Engineer: How does a helical minibinder grip a surface where a few hydrophobic side chains lie among many acidic and basic ones? That is the problem posed by this site on an HI0074 family nucleotidyltransferase substrate binding protein from unclassified Candidatus Dependentiae.

The target sequence, possibly one domain of the protein: MEILNERFFSTKKSLARFKESIDRLKNCTQESDRSFFRDSVVQRFEFTYEVFWKFLRAYLDQKRALDVSQIGNPRTTFRAAHLEALLSIQELEDCLKMIEDRNQTSHTYDETFAEELANQTQLYATLIETILSRLTL

The 68-residue starting binder: QRRSRSEEEFVRDLAEDVAEQFRRQARRLEERGERERAREIRRLIRRALRARSMDELEDLKEEMMDLL

Co-folded model of the target and the binder:
Amino acid sequence: MEILNERFFSTKKSLARFKESIDRLKNCTQESDRSFFRDSVVQRFEFTYEVFWKFLRAYLDQKRALDVSQIGNPRTTFRAAHLEALLSIQELEDCLKMIEDRNQTSHTYDETFAEELANQTQLYATLIETILSRLTL
Amino acid sequence: QRRSRSEEEFVRDLAEDVAEQFRRQARRLEERGERERAREIRRLIRRALRARSMDELEDLKEEMMDLL
């Protein structure tokens, strides 16, 4: 059984839940509930980001024969994906920005940053979806 | 190679990310005085670190999300 297919499916499932959380935040009409929906979006972004880049690392290893030592972190993984023509240059730049936002969730979390990130997450969800749609397993 | 071993490695890697994320949230709950919720999240983190499948990890993550 191909492990890559299962990781791809898990990534798509995570992305779907991430997109649902974005829609719930957009449709939130009760201010008292807003911080809950916003925090949900941030948590789902963090998980989807992790599963996505780790899946892409596995894809490059198995489909492009890249050594894991060459793609050991998100930055080298996204750069390798661009060199393998899986990402456009604009998509690479967007993925690198996504790394910065993900790292900030680990170090500092306040309501201002969470609001700014939540506003960016539509772009990140679309970015991940578009990249995944190109992959052949 | 065995499918279950490779899946367990992938799940373990993600579980550590989940643990980091929810430890931060548990600390915020403690700072707000919501000690019971924070304790429940910390129990679920310990279970998540032992998860052996993506389904198990995702179920535990969703339980923790419901407590926030």

Analyst: The binder meets that surface mainly with its first and third helices. All structures and outcomes here are computed predictions of the interface, not measurements.

Engineer: What does E7K do in the binder's first helix?

Analyst: It scores below the starting design, which remains the working design. Binder E7 lies near target E6, so lysine would seem to remove a repulsion, yet the variant has no reliable predicted pose. Target R7 is also nearby and may disfavor a positive charge.

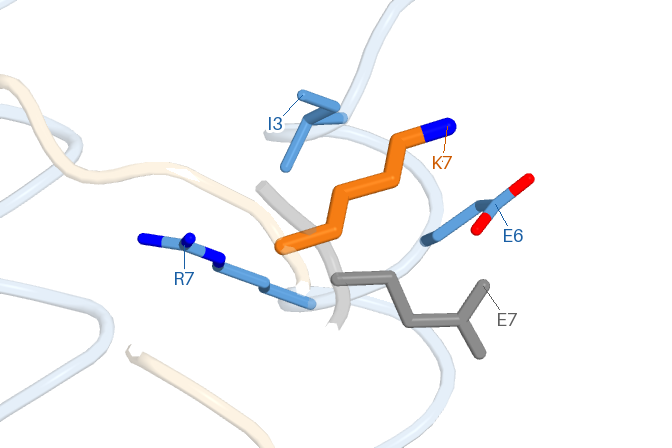
E7K laid onto the earlier pose, with the old side chain gray, the new one orange and target I3, E6 and R7 blue. These views use one predicted model apiece and draw its polar contacts as dashes; the discussion ignores those that don't recur across predictions.

Engineer: And M65L, in the third helix?

Analyst: That is predicted to bind more tightly and becomes the working design. Methionine rests on target S40 and Q43, whereas leucine rests on Q43 and R44. Its less flexible side chain may fit their aliphatic portions better, outweighing a lost hydrogen bond between binder E20 and target S106.

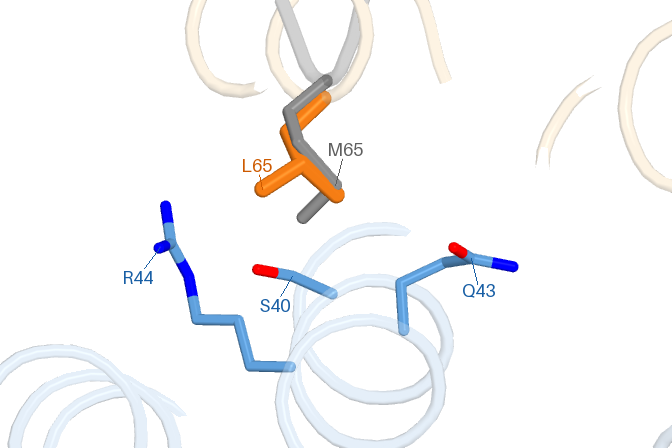
M65L beside target S40, Q43 and R44.

Engineer: How does F10H fare?

Analyst: It is far inferior by the score and is dropped. Binder F10 lies against target R7, but with histidine the complex cannot be modelled with confidence. A smaller, more polar ring probably supplies too little hydrophobic surface here.

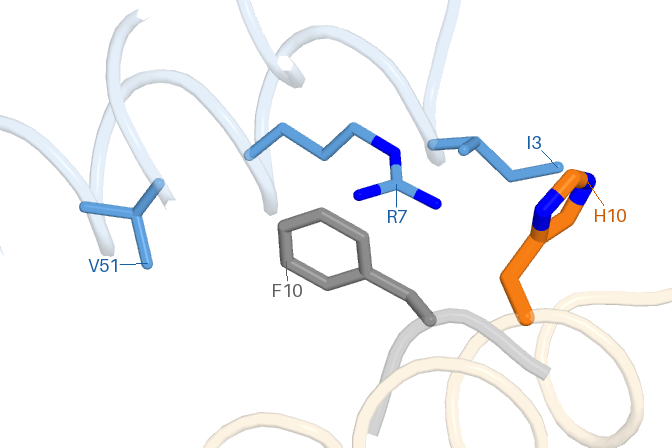
F10H with target I3, R7 and V51.

Engineer: What about F10W/E58F/K61H?

Analyst: This design is expected to enhance affinity greatly, and all three changes carry forward. Binder W10 reaches beyond target R7 to V51, K54 and F55. F58 keeps the glutamate's contact with target F47 and adds K13, S14 and R17. H61 removes a positive charge near target R44, hydrogen-bonds to R17 and touches Q43, R44 and F47. Broader ring packing and less repulsion plausibly both help, but the credit cannot be divided.

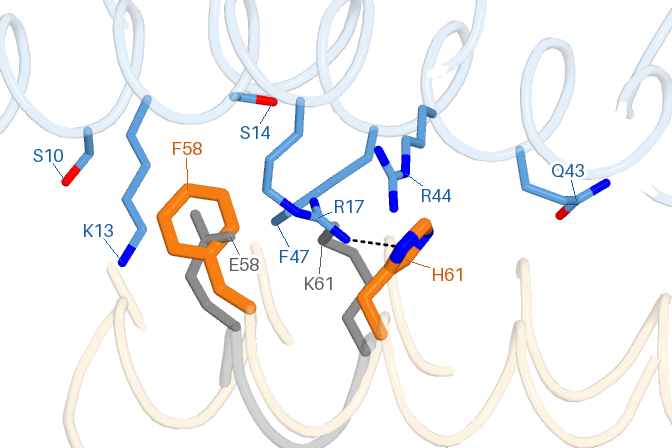
E58F/K61H among target K13, S14, R17, Q43, R44 and F47.

Engineer: What comes of E7L/D17A/L65V?

Analyst: It scores level with the working design and is not adopted. Binder L7 replaces an acid near target E6 with packing on I3 and E6. A17 sheds both a repulsion with target E50 and a salt bridge to K54. V65 keeps target Q43 but trades R44 for S40. These effects may be small or may cancel.

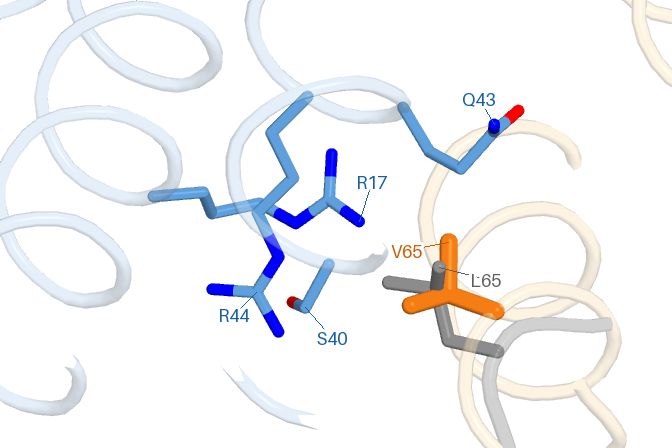
L65V near target S40, Q43 and R44.

Engineer: What happens with E62D?

Analyst: Predicted binding is much weaker, so glutamate stays. Binder E62 leans on target R17 and forms salt bridges with both R17 and R44. Aspartate keeps only the R44 bridge, and the binder shifts, taking W10 off target R7 and F55. The charge is identical, which suggests that the glutamate's extra methylene is needed to reach both arginines.

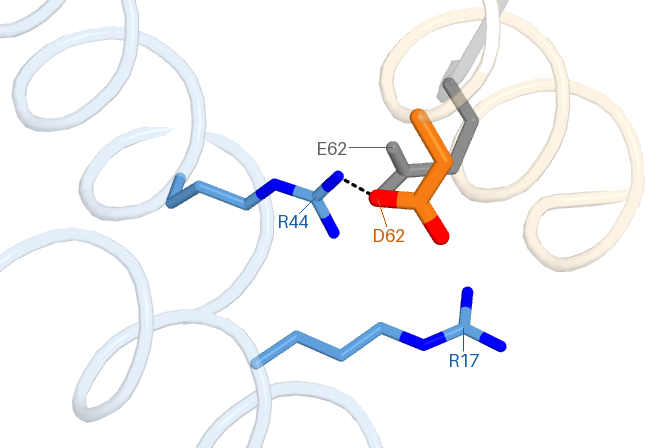
E62D with target R17 and R44.

Engineer: How about Q21R/Q25E/R28H/M64L?

Analyst: It scores far below the working design and is set aside. Before the changes, binder Q21 hydrogen-bonds to target Q43, Q25 and M64 lie against that same glutamine, and R28 touches target Y109. Afterwards there is no dependable pose. Disturbing three partners of Q43 at once may be the cost, though no single change can be blamed.

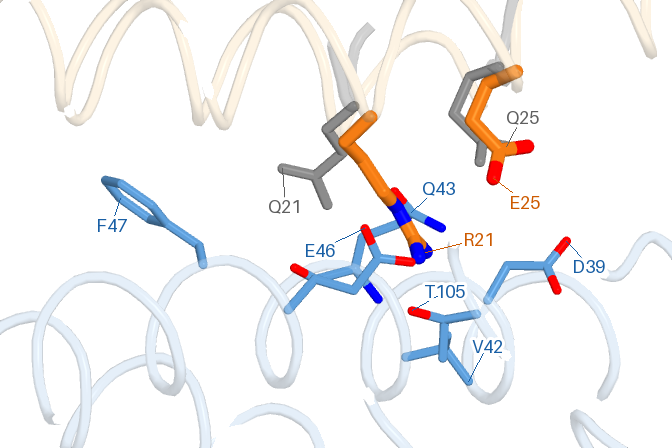
Q21R/Q25E laid onto the earlier pose, near target Q43, E46 and F47.

Engineer: And D17A alone?

Analyst: Expected affinity is essentially unchanged, so the working design stands. Alanine still touches target E50 but gives up the aspartate's salt bridge to K54. That bridge comes with a repulsion from E50, so losing both probably evens out.

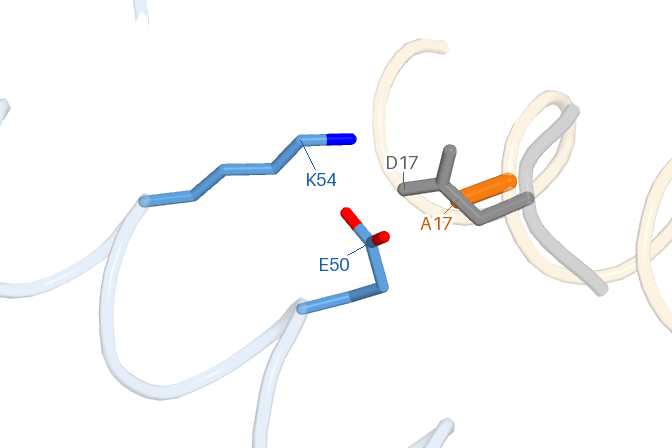
D17A beside target E50 and K54.

Engineer: What does S6E do, in the loop before the first helix?

Analyst: It scores about the same and is not kept. Glutamate loses the serine's side-chain hydrogen bond to target R7, retains the backbone one and gains contact with target I3. It forms no salt bridge to R7, so the added charge seems to bring little.

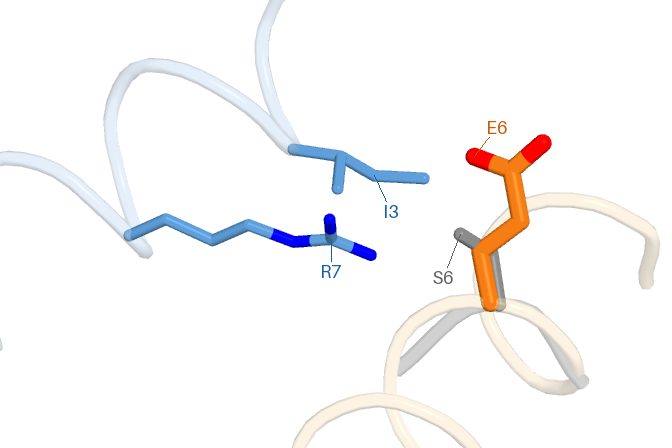
S6E with target I3 and R7.

Engineer: What is the outcome of D13N/D17P/R24A/E62P?

Analyst: It is expected to reduce affinity sharply and is discarded. The changes remove salt bridges from binder D13 to target K54 and R57, D17 to K54, R24 to E46, and E62 to R17 and R44. The model finds no convincing placement. Prolines in both contact helices could also disrupt the fold, so the causes are entangled.

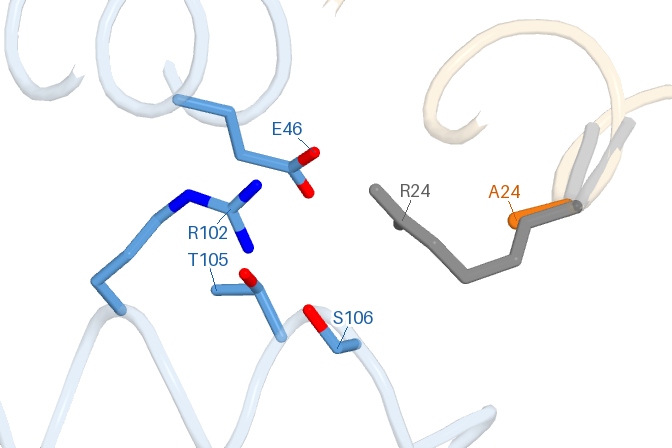
R24A laid onto the earlier pose, near target E46, R102, T105 and S106.

Engineer: And R3A, near the binder's N-terminus?

Analyst: The score hardly moves, and the change is left out. In the working design, binder R3 has no persistent partner, while alanine touches target D61. This loop position appears to contribute little either way.

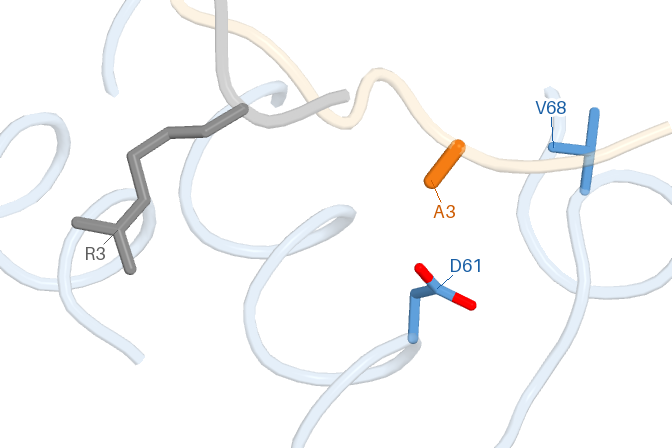
R3A near target D61 and V68, with the old binder laid onto the new pose.

Engineer: How does E7L/L14I/D17A/L67N compare?

Analyst: It is superior by the score and becomes the working design. Binder L7 lies against target E6 and R7 without the former repulsion. I14 keeps target V51 but leaves E50, which A17 still touches. Position 67 stays clear of the target before and after. Binder W10 gains contact with target S10 and a hydrogen bond to the K54 backbone, and R28 gains one to the T105 backbone. D17A is neutral alone, as is E7L/D17A/L65V, so the gain may involve the other changes or the combination.

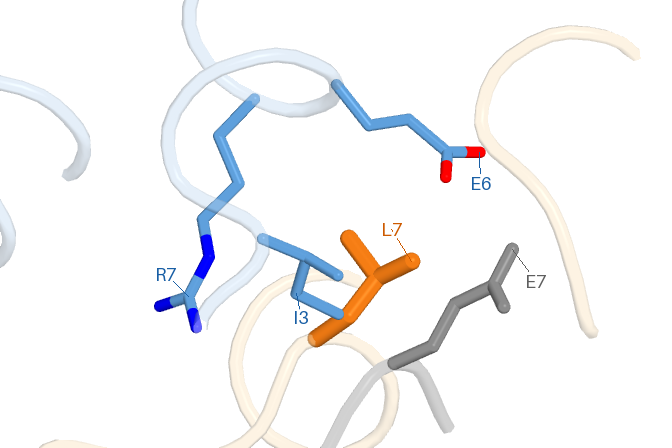
E7L with target I3, E6 and R7.

Engineer: What does Q21M do?

Analyst: It is predicted to bind about as tightly, and glutamine stays. Binder Q21 hydrogen-bonds to the side chain and backbone of target Q43. Methionine loses those bonds, keeps the contact with E46 and adds F47. Hydrophobic packing apparently compensates for the polar contacts.

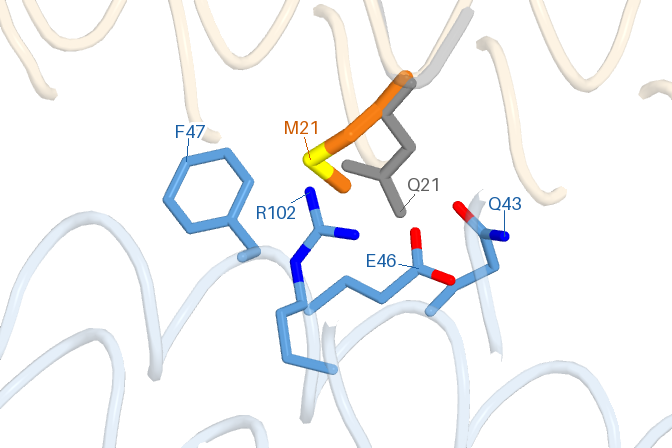
Q21M among target Q43, E46, F47 and R102.

Engineer: What about Q25F/R28A/F58Y?

Analyst: This one is far inferior by the score and is not retained. Binder F25 loses the glutamine's contact with target Q43 and finds no replacement. A28 still touches target Y109 but cannot hydrogen-bond to the T105 backbone. Y58 preserves the phenylalanine's packing and adds hydrogen bonds to target S10 and R17, while W10 loses its bond to the K54 backbone. The new bonds do not rescue the design, and which change costs most is unresolved.

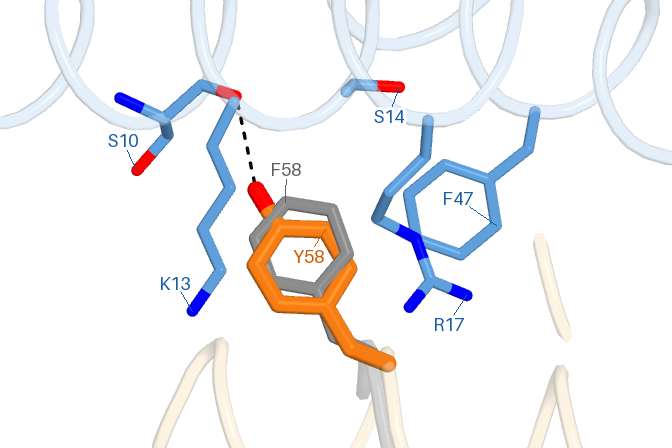
F58Y among target S10, K13, S14, R17 and F47.

Engineer: And D13S/R28E/M54T/L57E?

Analyst: It is predicted to bind far more weakly, so the working design is unchanged. Binder S13 hydrogen-bonds to target K54 but loses the R57 salt bridge, and E28 lets go of target T105 and Y109. T54 keeps target S10 but no longer reaches F47, while E57 puts a charge against that ring in place of leucine. The binder also shifts. Poorer hydrophobic cover of F47 is one plausible cause among several.

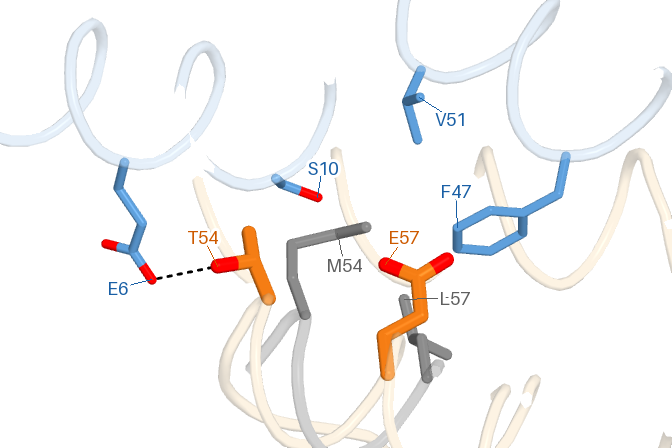
M54T/L57E near target S10, F47 and V51.

Engineer: What happens with W10F/Q21H/F58V/E62D?

Analyst: It scores far below the working design and is rejected. No trustworthy pose emerges. The changes shrink binder W10, which spans target R7, S10, V51, K54 and F55, and F58, which covers K13, S14, R17 and F47. They also replace Q21, a partner of target Q43, and shorten E62. E62D is very costly alone on an earlier working design, so it could explain much of this.

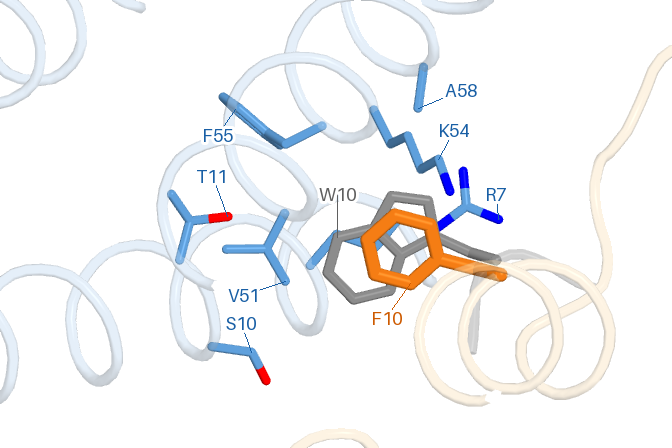
W10F among target R7, S10, V51, K54 and F55.

Engineer: Which design is best overall?

Analyst: The one carrying E7L/F10W/L14I/D17A/E58F/K61H/M65L/L67N. It scores far above the start, and its interface is predicted with confidence.

Its sequence: QRRSRSLEEWVRDIAEAVAEQFRRQARRLEERGERERAREIRRLIRRALRARSMDELFDLHEEMLDNL

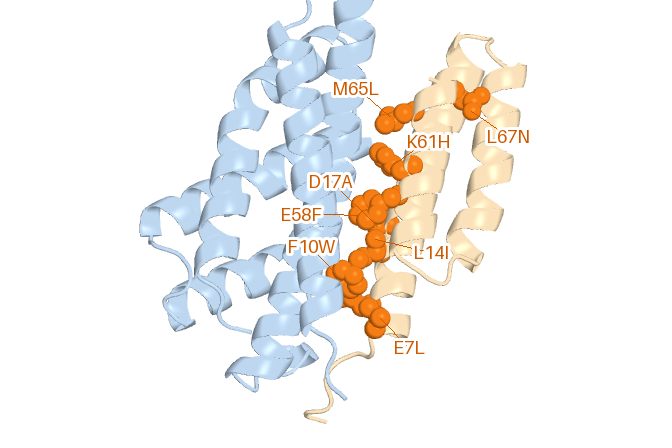
The whole final complex, with the target pale blue, the binder pale orange and side chains that differ from the start as orange spheres.

Engineer: So what does this target want from a binder?

Analyst: The predictions favor large rings at binder positions 10 and 58, with tryptophan against target V51, K54 and F55, and phenylalanine between K13, R17 and F47. These arrive together with H61, a less charged neighbor for target R44. Binder V18, M54 and L57 complete the hydrophobic cover of F47, I14 meets V51, and leucine is favored over methionine at 65, beside target Q43.

Among polar contacts, the clearest preference is for glutamate at binder position 62, long enough to bridge target R17 and R44. Binder D13 and R24 pair with target R57 and E46, and R28 reaches T105 and Y109, though none is tested alone. Positions 3, 6, 17 and 21 tolerate the single changes tried.

The predictions disfavor lysine at 7, histidine at 10 and aspartate at 62. On less direct evidence, they also argue against prolines in the contact helices and against replacing the hydrophobic side chains around target F47 with polar ones.